# Antibody contacts with a stress-response A/B barrel protein

The target is a stress-response A/B barrel domain-containing protein from Actinomycetes: MSVLHNVLIRWAPETPAAHRDRARGIARGLAQRIVGIEWLVEGPSVSPEGLEDGFDYALSMSFTDEAARDNYLPHPAHQELVALFADGAIEKVVVYDLVA

The starting binder is an antibody Fv: VH: EVQLVQSGAEVKKPGSSVKVSCKASGGTSGYYVISWVRQAPGQGLEWMGGIQNIGGTTNYAQKFQGRVTITADESTSTAYMELSSLRSEDTAVYYCARKDVFDTRKISWGQGTLVTVSS VL: NFMLTQPHSVSESPGKTVTISCTRSSGGDDFFGLNWYQQRPGSAPTTVIYRGSKRKSGVPDRFSGSIDSSSNSASLTISGLKTEDEADYYCQSYDLDTLTIVFGGGTKLTVL

Here is the predicted structure of the unmutated complex.
Amino acid sequence: MSVLHNVLIRWAPETPAAHRDRARGIARGLAQRIVGIEWLVEGPSVSPEGLEDGFDYALSMSFTDEAARDNYLPHPAHQELVALFADGAIEKVVVYDLVA
Amino acid sequence: EVQLVQSGAEVKKPGSSVKVSCKASGGTSGYYVISWVRQAPGQGLEWMGGIQNIGGTTNYAQKFQGRVTITADESTSTAYMELSSLRSEDTAVYYCARKDVFDTRKISWGQGTLVTVSS
Amino acid sequence: NFMLTQPHSVSESPGKTVTISCTRSSGGDDFFGLNWYQQRPGSAPTTVIYRGSKRKSGVPDRFSGSIDSSSNSASLTISGLKTEDEADYYCQSYDLDTLTIVFGGGTKLTVL
Repeated sequence: MSVLHNVLIRWAPETPAAHRDRARGIARGLAQRIVGIEWLVEGPSVSPEGLEDGFDYALSMSFTDEAARDNYLPHPAHQELVALFADGAIEKVVVYDLVA
Repeated sequence: EVQLVQSGAEVKKPGSSVKVSCKASGGTSGYYVISWVRQAPGQGLEWMGGIQNIGGTTNYAQKFQGRVTITADESTSTAYMELSSLRSEDTAVYYCARKDVFDTRKISWGQGTLVTVSS
Repeated sequence: NFMLTQPHSVSESPGKTVTISCTRSSGGDDFFGLNWYQQRPGSAPTTVIYRGSKRKSGVPDRFSGSIDSSSNSASLTISGLKTEDEADYYCQSYDLDTLTIVFGGGTKLTVL
């Protein structure tokens, strides 16, 4: 059973554009570096509904199973990304995993 | 919220090593970093390094690279800092601090551990 | 790699206003994740300001923080100064290039 891993980020206003771009670059590379990611998309909202509640970045990926998702969390490539969200870079994160 | 309790004071000889522990209680979920910060007598705060709980990723200040090792044991909620090749200028109070990765308001400090290096 | 420079000491009378500066050694980037810590003798530091200007819960509103990017400096301002404010104050920022933490040298505040 595939696991869909969805992450919504609200950047802190003071986080520099270059820092955001660096984080996005690492995010786009995760599927090539981590076994078990079936697909990955990231980017800003394109919703016309205006219901983002200030969240301005999303990262979504599908894992082959729960074990692949569990192996992703401590993976060094993922931890590089986590480091770029630390220390006040983001105001809020929401993580929502579901079985597909 | 999270309380950090450090191991007791130590007296060490030059050339030896010290390992200070930092045990957390009262909150264990989420992503956090345990940082180690030292303060020599009459001096300011100096960041040594830190470890993230998920994945165990470490970062070290350049000054301490090669002499400091930071580890964590998830089963005991305890982080460790080991400093090798001790010199008299390593005499300091060593603090651990736990910071939530995503909520910078959530910072807890340990009580400090005095390490005295003397011949 | 950058350094954060603070005045070694400042002093002022009760009821007055003091400003403690924190100057970054290299230009080009803003202060990221700038925090201010208060440390009383024999105690661990406590956070008073986070993210440049935000007060931590329980910190009196007479404490304020600001950043002036044009001069590569940040400031902690304490108005209505009280004797209980006598402490050491440290600024701290995060180096986005190396992902490391940098502390200022600290400022001893004396309330006369």

The site spans the target's Ala12 to Arg22 and Leu73 to Val93, including helical surface around Val82 and a loop bearing Asp87. HC and LC mark the antibody's heavy and light chains, each numbered sequentially; residues without either label belong to the target.

All structures and binding outcomes here are predictions, with no experimental measurements behind them. Each design is made from and compared with the reference, the best design so far, which is initially the starting Fv.

## CDR-L1 and the heavy-chain loops

Q: Is the design with HC G55N and LC F32H predicted to bind more or less tightly than the reference?

A: Much less tightly. In the reference, HC Gly55 grazes Pro74, while LC Phe32 rests against Thr15, Pro16, Gly88 and Ala89. The more polar histidine may suit that patch poorly, but the design has no reliable pose, and either mutation could be responsible.

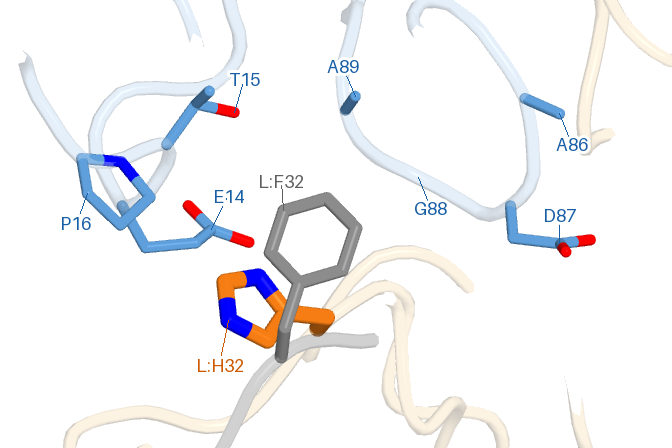
LC F32H is shown with the old side chain in gray, the new one in orange and target residues, including Thr15, Pro16 and Ala89, in blue. Here and below, any dashes link polar atoms that lie close in one sampled model; the discussion ignores those that don't recur across predictions.

Q: What is the likely effect of HC Y31I with LC F32V?

A: A large predicted loss in binding. Smaller branched side chains replace two aromatic rings: HC Tyr31, which lies against His78 and Val82, and LC Phe32. Lost packing is a plausible cause, though the new contacts are uncertain and the two effects cannot be separated.

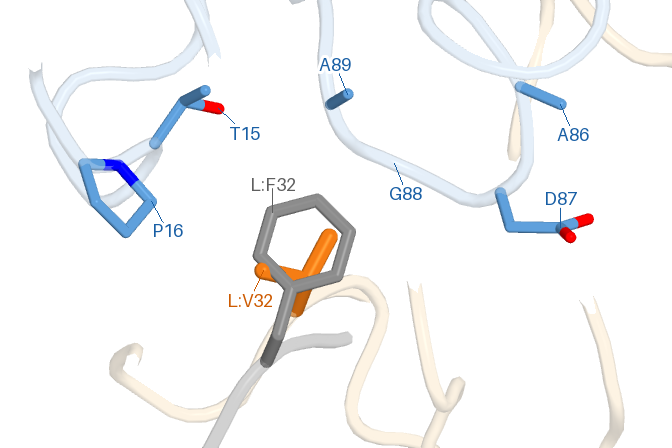
LC F32V is shown with Thr15, Pro16, Gly88 and Ala89.

Q: Is HC K99D expected to increase affinity?

A: No; a decrease is expected. HC Lys99 in CDR-H3 forms a salt bridge with Asp87. The mutant cannot be placed with confidence, but aspartate presumably turns that attraction into repulsion.

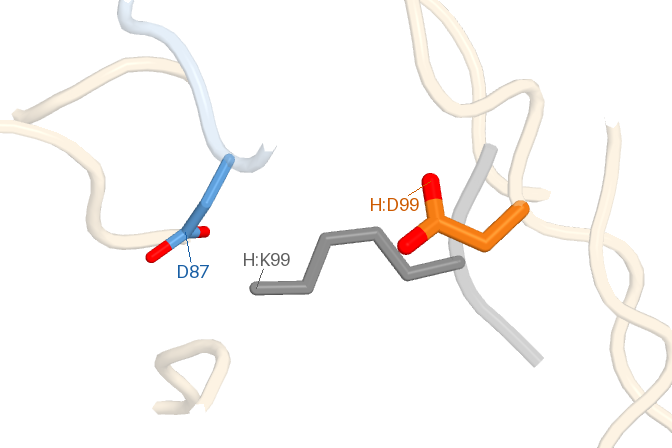
HC K99D is shown with Asp87.

## CDR-H2 and the surface around Gln79

Q: If I introduce HC G55M, does predicted binding go down?

A: Yes, it drops sharply. HC Gly55 only brushes Pro74, yet methionine leaves no dependable pose. This position may lack room for a side chain or need glycine's backbone flexibility, which would also fit the earlier asparagine design.

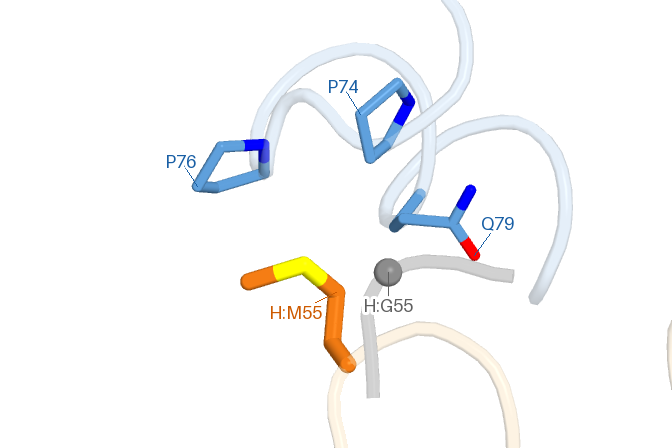
HC G55M is shown with Pro74, Pro76 and Gln79.

Q: Does HC Q52L weaken binding?

A: No, predicted binding looks about the same. Leucine packs against Gln79 and Val82, which glutamine hardly reaches. HC Val101 also gains contact with Phe85, and LC Leu99 with Leu84. The extra packing brings no clear benefit, so the mutation is not kept.

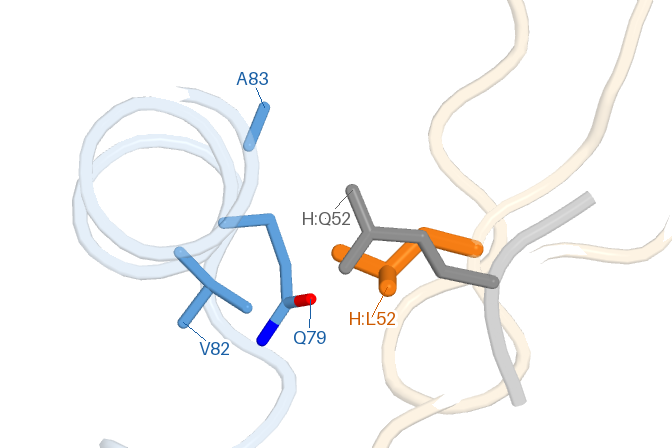
HC Q52L is shown with Gln79, Val82 and Ala83.

Q: Is the HC T57P design predicted to bind more or less tightly than the reference?

A: Much more tightly, and it becomes the reference. Threonine skims Gln79, while proline makes no consistent target contact in this model. LC Phe32 gains packing against His19, and LC Leu96 loses a backbone hydrogen bond to Arg22. These contacts do not explain the gain; proline may stiffen CDR-H2 in a favorable shape.

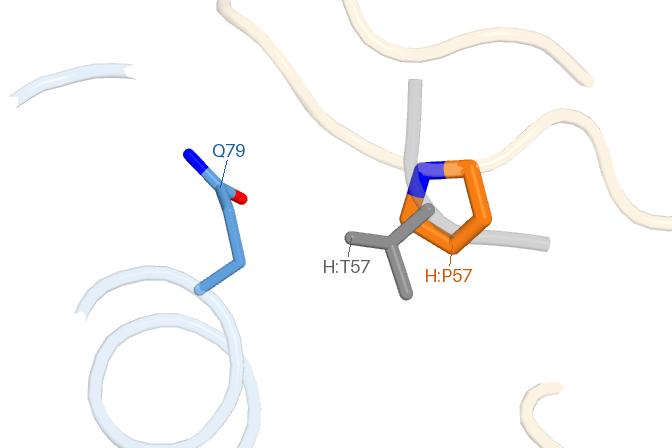
HC T57P is shown with Gln79.

## Hydrophobic and charged contacts of the heavy chain

Q: What is the likely effect of HC F102L?

A: A large predicted loss in binding. HC Phe102 in CDR-H3 sits against Val82, Phe85, Ile90 and Val93, whereas the leucine design has no trustworthy pose. Leucine is also hydrophobic, so the ring's size and flat shape probably matter in this cluster.

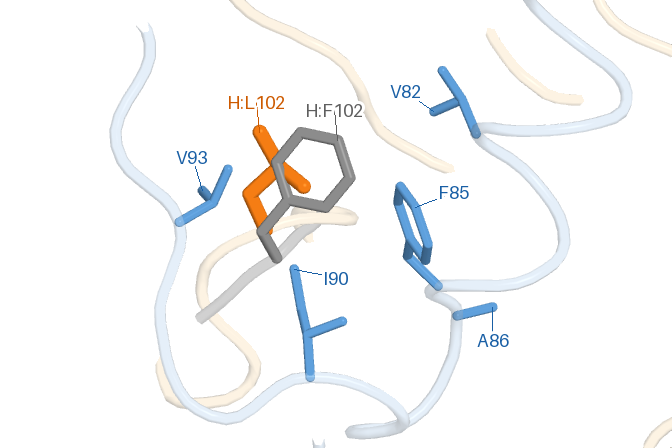
HC F102L is shown with Val82, Phe85, Ile90 and Val93.

Q: Are HC I54F and HC K99Q together expected to increase affinity?

A: No; a decrease is expected. HC Ile54 packs against Leu73 and makes a backbone hydrogen bond to Gln79, while phenylalanine only grazes these residues and Pro74. Neutral HC Gln99 gives up the Asp87 salt bridge. Either loss could account for the result.

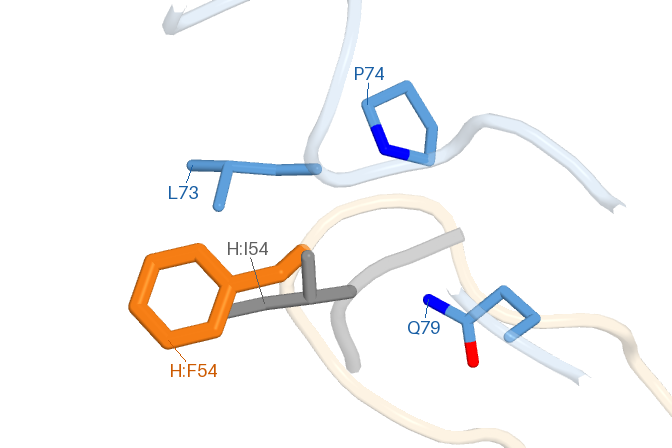
HC I54F is shown with Leu73, Pro74 and Gln79.

## The light-chain loops

Q: If I introduce LC L99R, does predicted binding go down?

A: No, it holds about steady. Leucine and arginine alike make only glancing contact with Ala83, which may be why this CDR-L3 position tolerates both. The reference stays unchanged.

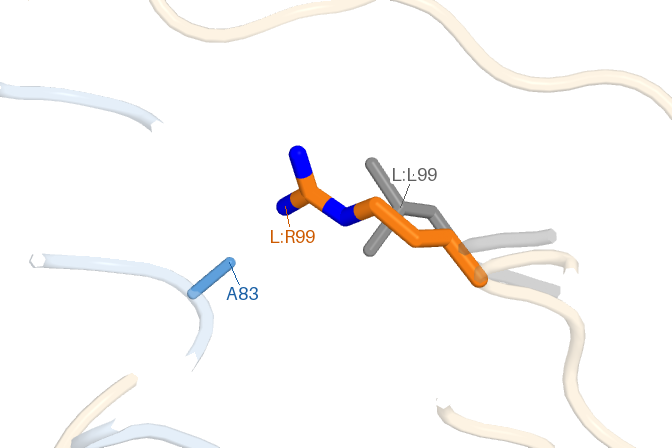
LC L99R is shown with Ala83.

Q: Does combining LC L96P with LC L99R weaken binding?

A: No, it strengthens predicted binding, and both mutations enter the reference. LC Pro96 packs against His19, which leucine only brushes. LC Arg99 now lies against Gln79 and Ala83 and hydrogen-bonds to the Gln79 backbone. Elsewhere, LC Asp30 meets Pro16, LC Arg51 meets Ala12, and LC Tyr94 hydrogen-bonds to the Ala83 backbone. Since LC L99R alone changes little, proline appears necessary, perhaps by shaping CDR-L3, though it may need the arginine too.

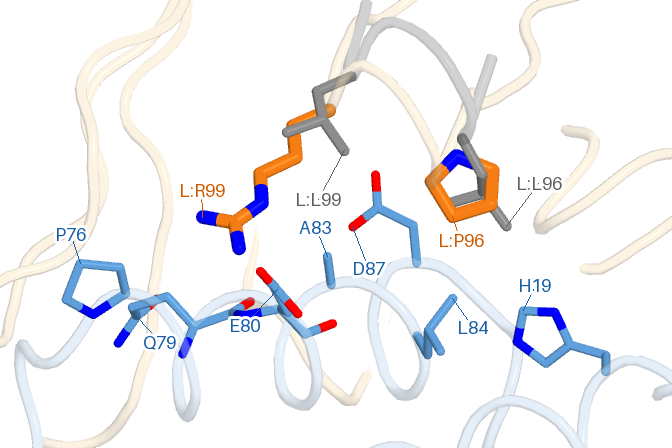
LC L96P and LC L99R are shown with His19, Gln79, Ala83 and Leu84.

Q: Is the LC L34V design predicted to bind more or less tightly than the reference?

A: More tightly, and it becomes the reference. Neither side chain at this CDR-L1 position steadily touches the target. LC Phe32 gains packing with Thr15 and Ala89, and LC Arg51 with Glu14. Meanwhile, hydrogen bonds from LC Gly33 to Asp87 and LC Tyr94 to Ala83 disappear, as does LC Pro96's contact with His19. The effect seems indirect, with the smaller valine perhaps letting nearby loops settle differently.

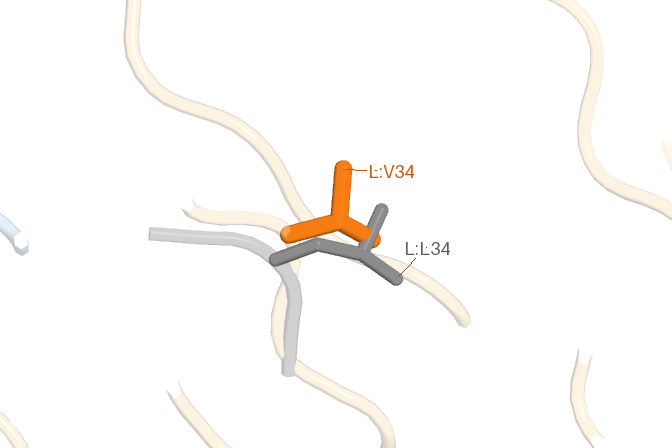
LC L34V is shown with no target residue close enough to draw.

Q: What is the likely effect of LC Y94K?

A: A predicted loss in binding. Tyrosine lies against Ala86 and Asp87; lysine keeps only Asp87, adding a salt bridge to it. HC Ile54 gains a backbone hydrogen bond to Gln79, but LC Phe32 loses His19 and Ala89, and LC Arg51 loses Ala12. With HC Lys99 already paired to Asp87, a second positive charge may not repay the lost packing.

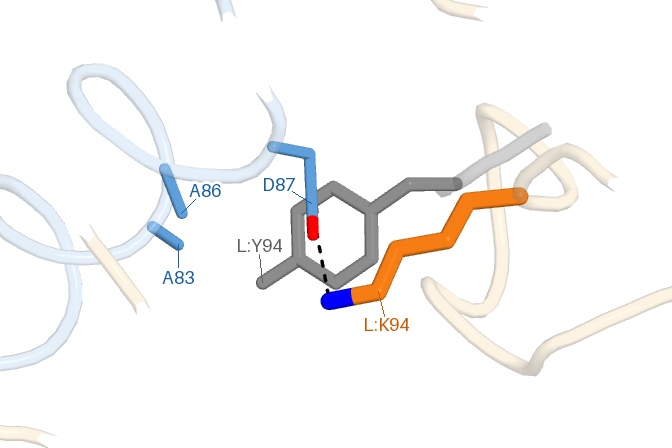
LC Y94K is shown with Ala83, Ala86 and Asp87.

## Contacts across both chains

Q: Are HC Y31E and LC R51V together expected to increase affinity?

A: No; a large decrease is expected. HC Tyr31 covers Val82, while LC Arg51 in CDR-L2 forms salt bridges with Glu14 and Glu91. Glutamate is a poor partner for a hydrophobic surface, and valine cannot pair with acids. Both may contribute, but no reliable pose emerges.

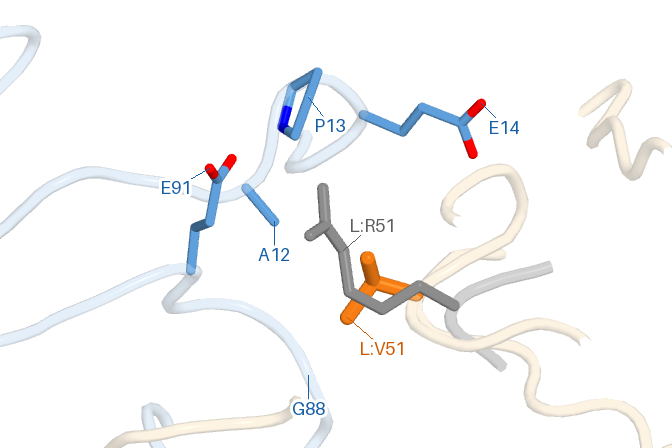
LC R51V is shown with Ala12, Glu14, Gly88 and Glu91.

Q: If I introduce HC P57T and LC Y94G, does predicted binding go down?

A: Yes, it drops. HC Pro57 packs against Gln79 in the current reference, and threonine merely skims it. Glycine gives up LC Tyr94's packing against Ala86 and Asp87. LC Gln92 also loses its hydrogen bond to Asp87, and LC Arg51 its packing with Glu14, although HC Tyr31 gains a hydrogen bond to Gln79. Both mutations could loosen their loops, and their shares in the loss are unknown.

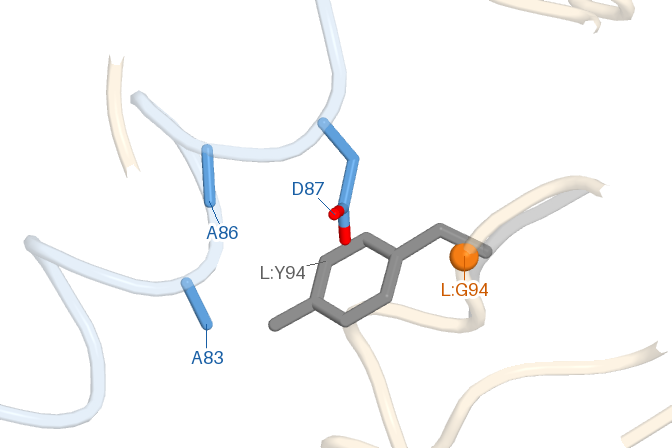
LC Y94G is shown with Ala83, Ala86 and Asp87.

Q: Does HC T104H with LC R99S weaken binding?

A: Yes, predicted binding falls steeply. Threonine packs against Asp87, while histidine packs against and hydrogen-bonds to both Asp87 and Gly88. Serine, however, gives up arginine's packing with Gln79 and Ala83. Despite other gains along the Asp87 loop, LC Arg51 loses its Glu91 salt bridge and LC Gln92 its bond to Asp87. Histidine may displace neighboring contacts, serine may be too short, or both.

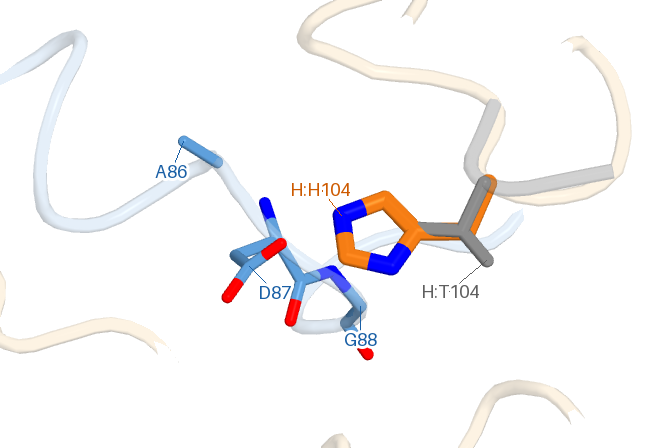
HC T104H is shown with Ala86, Asp87 and Gly88.

## The whole interface

The best design carries HC T57P with LC L34V, LC L96P and LC L99R, and is predicted to bind far better than the starting Fv: VH: EVQLVQSGAEVKKPGSSVKVSCKASGGTSGYYVISWVRQAPGQGLEWMGGIQNIGGPTNYAQKFQGRVTITADESTSTAYMELSSLRSEDTAVYYCARKDVFDTRKISWGQGTLVTVSS VL: NFMLTQPHSVSESPGKTVTISCTRSSGGDDFFGVNWYQQRPGSAPTTVIYRGSKRKSGVPDRFSGSIDSSSNSASLTISGLKTEDEADYYCQSYDPDTRTIVFGGGTKLTVL

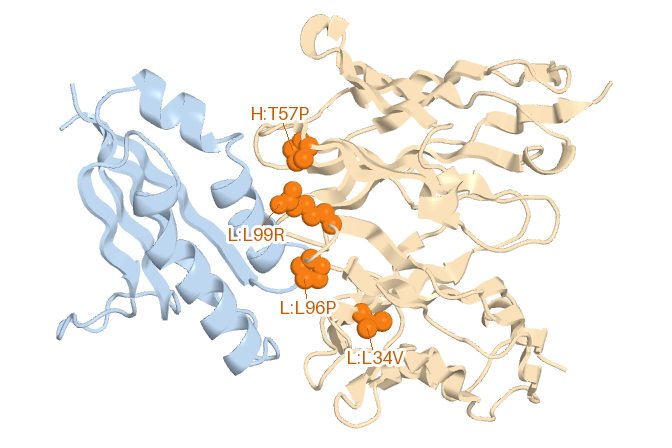
The final complex is shown with the target in pale blue, the binder in pale orange and side chains that differ from the start as orange spheres.

The predictions favor aromatic packing alongside well-placed positive charges. The clearest cases are HC Phe102 against Val82, Phe85, Ile90 and Val93, LC Tyr94 against Ala86 and Asp87, and HC Lys99 paired with Asp87. Paired mutations suggest, less firmly, keeping HC Tyr31 on Val82, LC Phe32 on the Pro16 patch and LC Arg51 beside Glu14 and Glu91.

Around these contacts, the models prefer residues that probably set loop shape: HC Gly55, HC Pro57, LC Val34, and LC Pro96 accompanied by LC Arg99. They argue against bulk at HC position 55, an acid facing Asp87, shrinking the aromatic side chains, and adding polar bonds at the expense of established packing.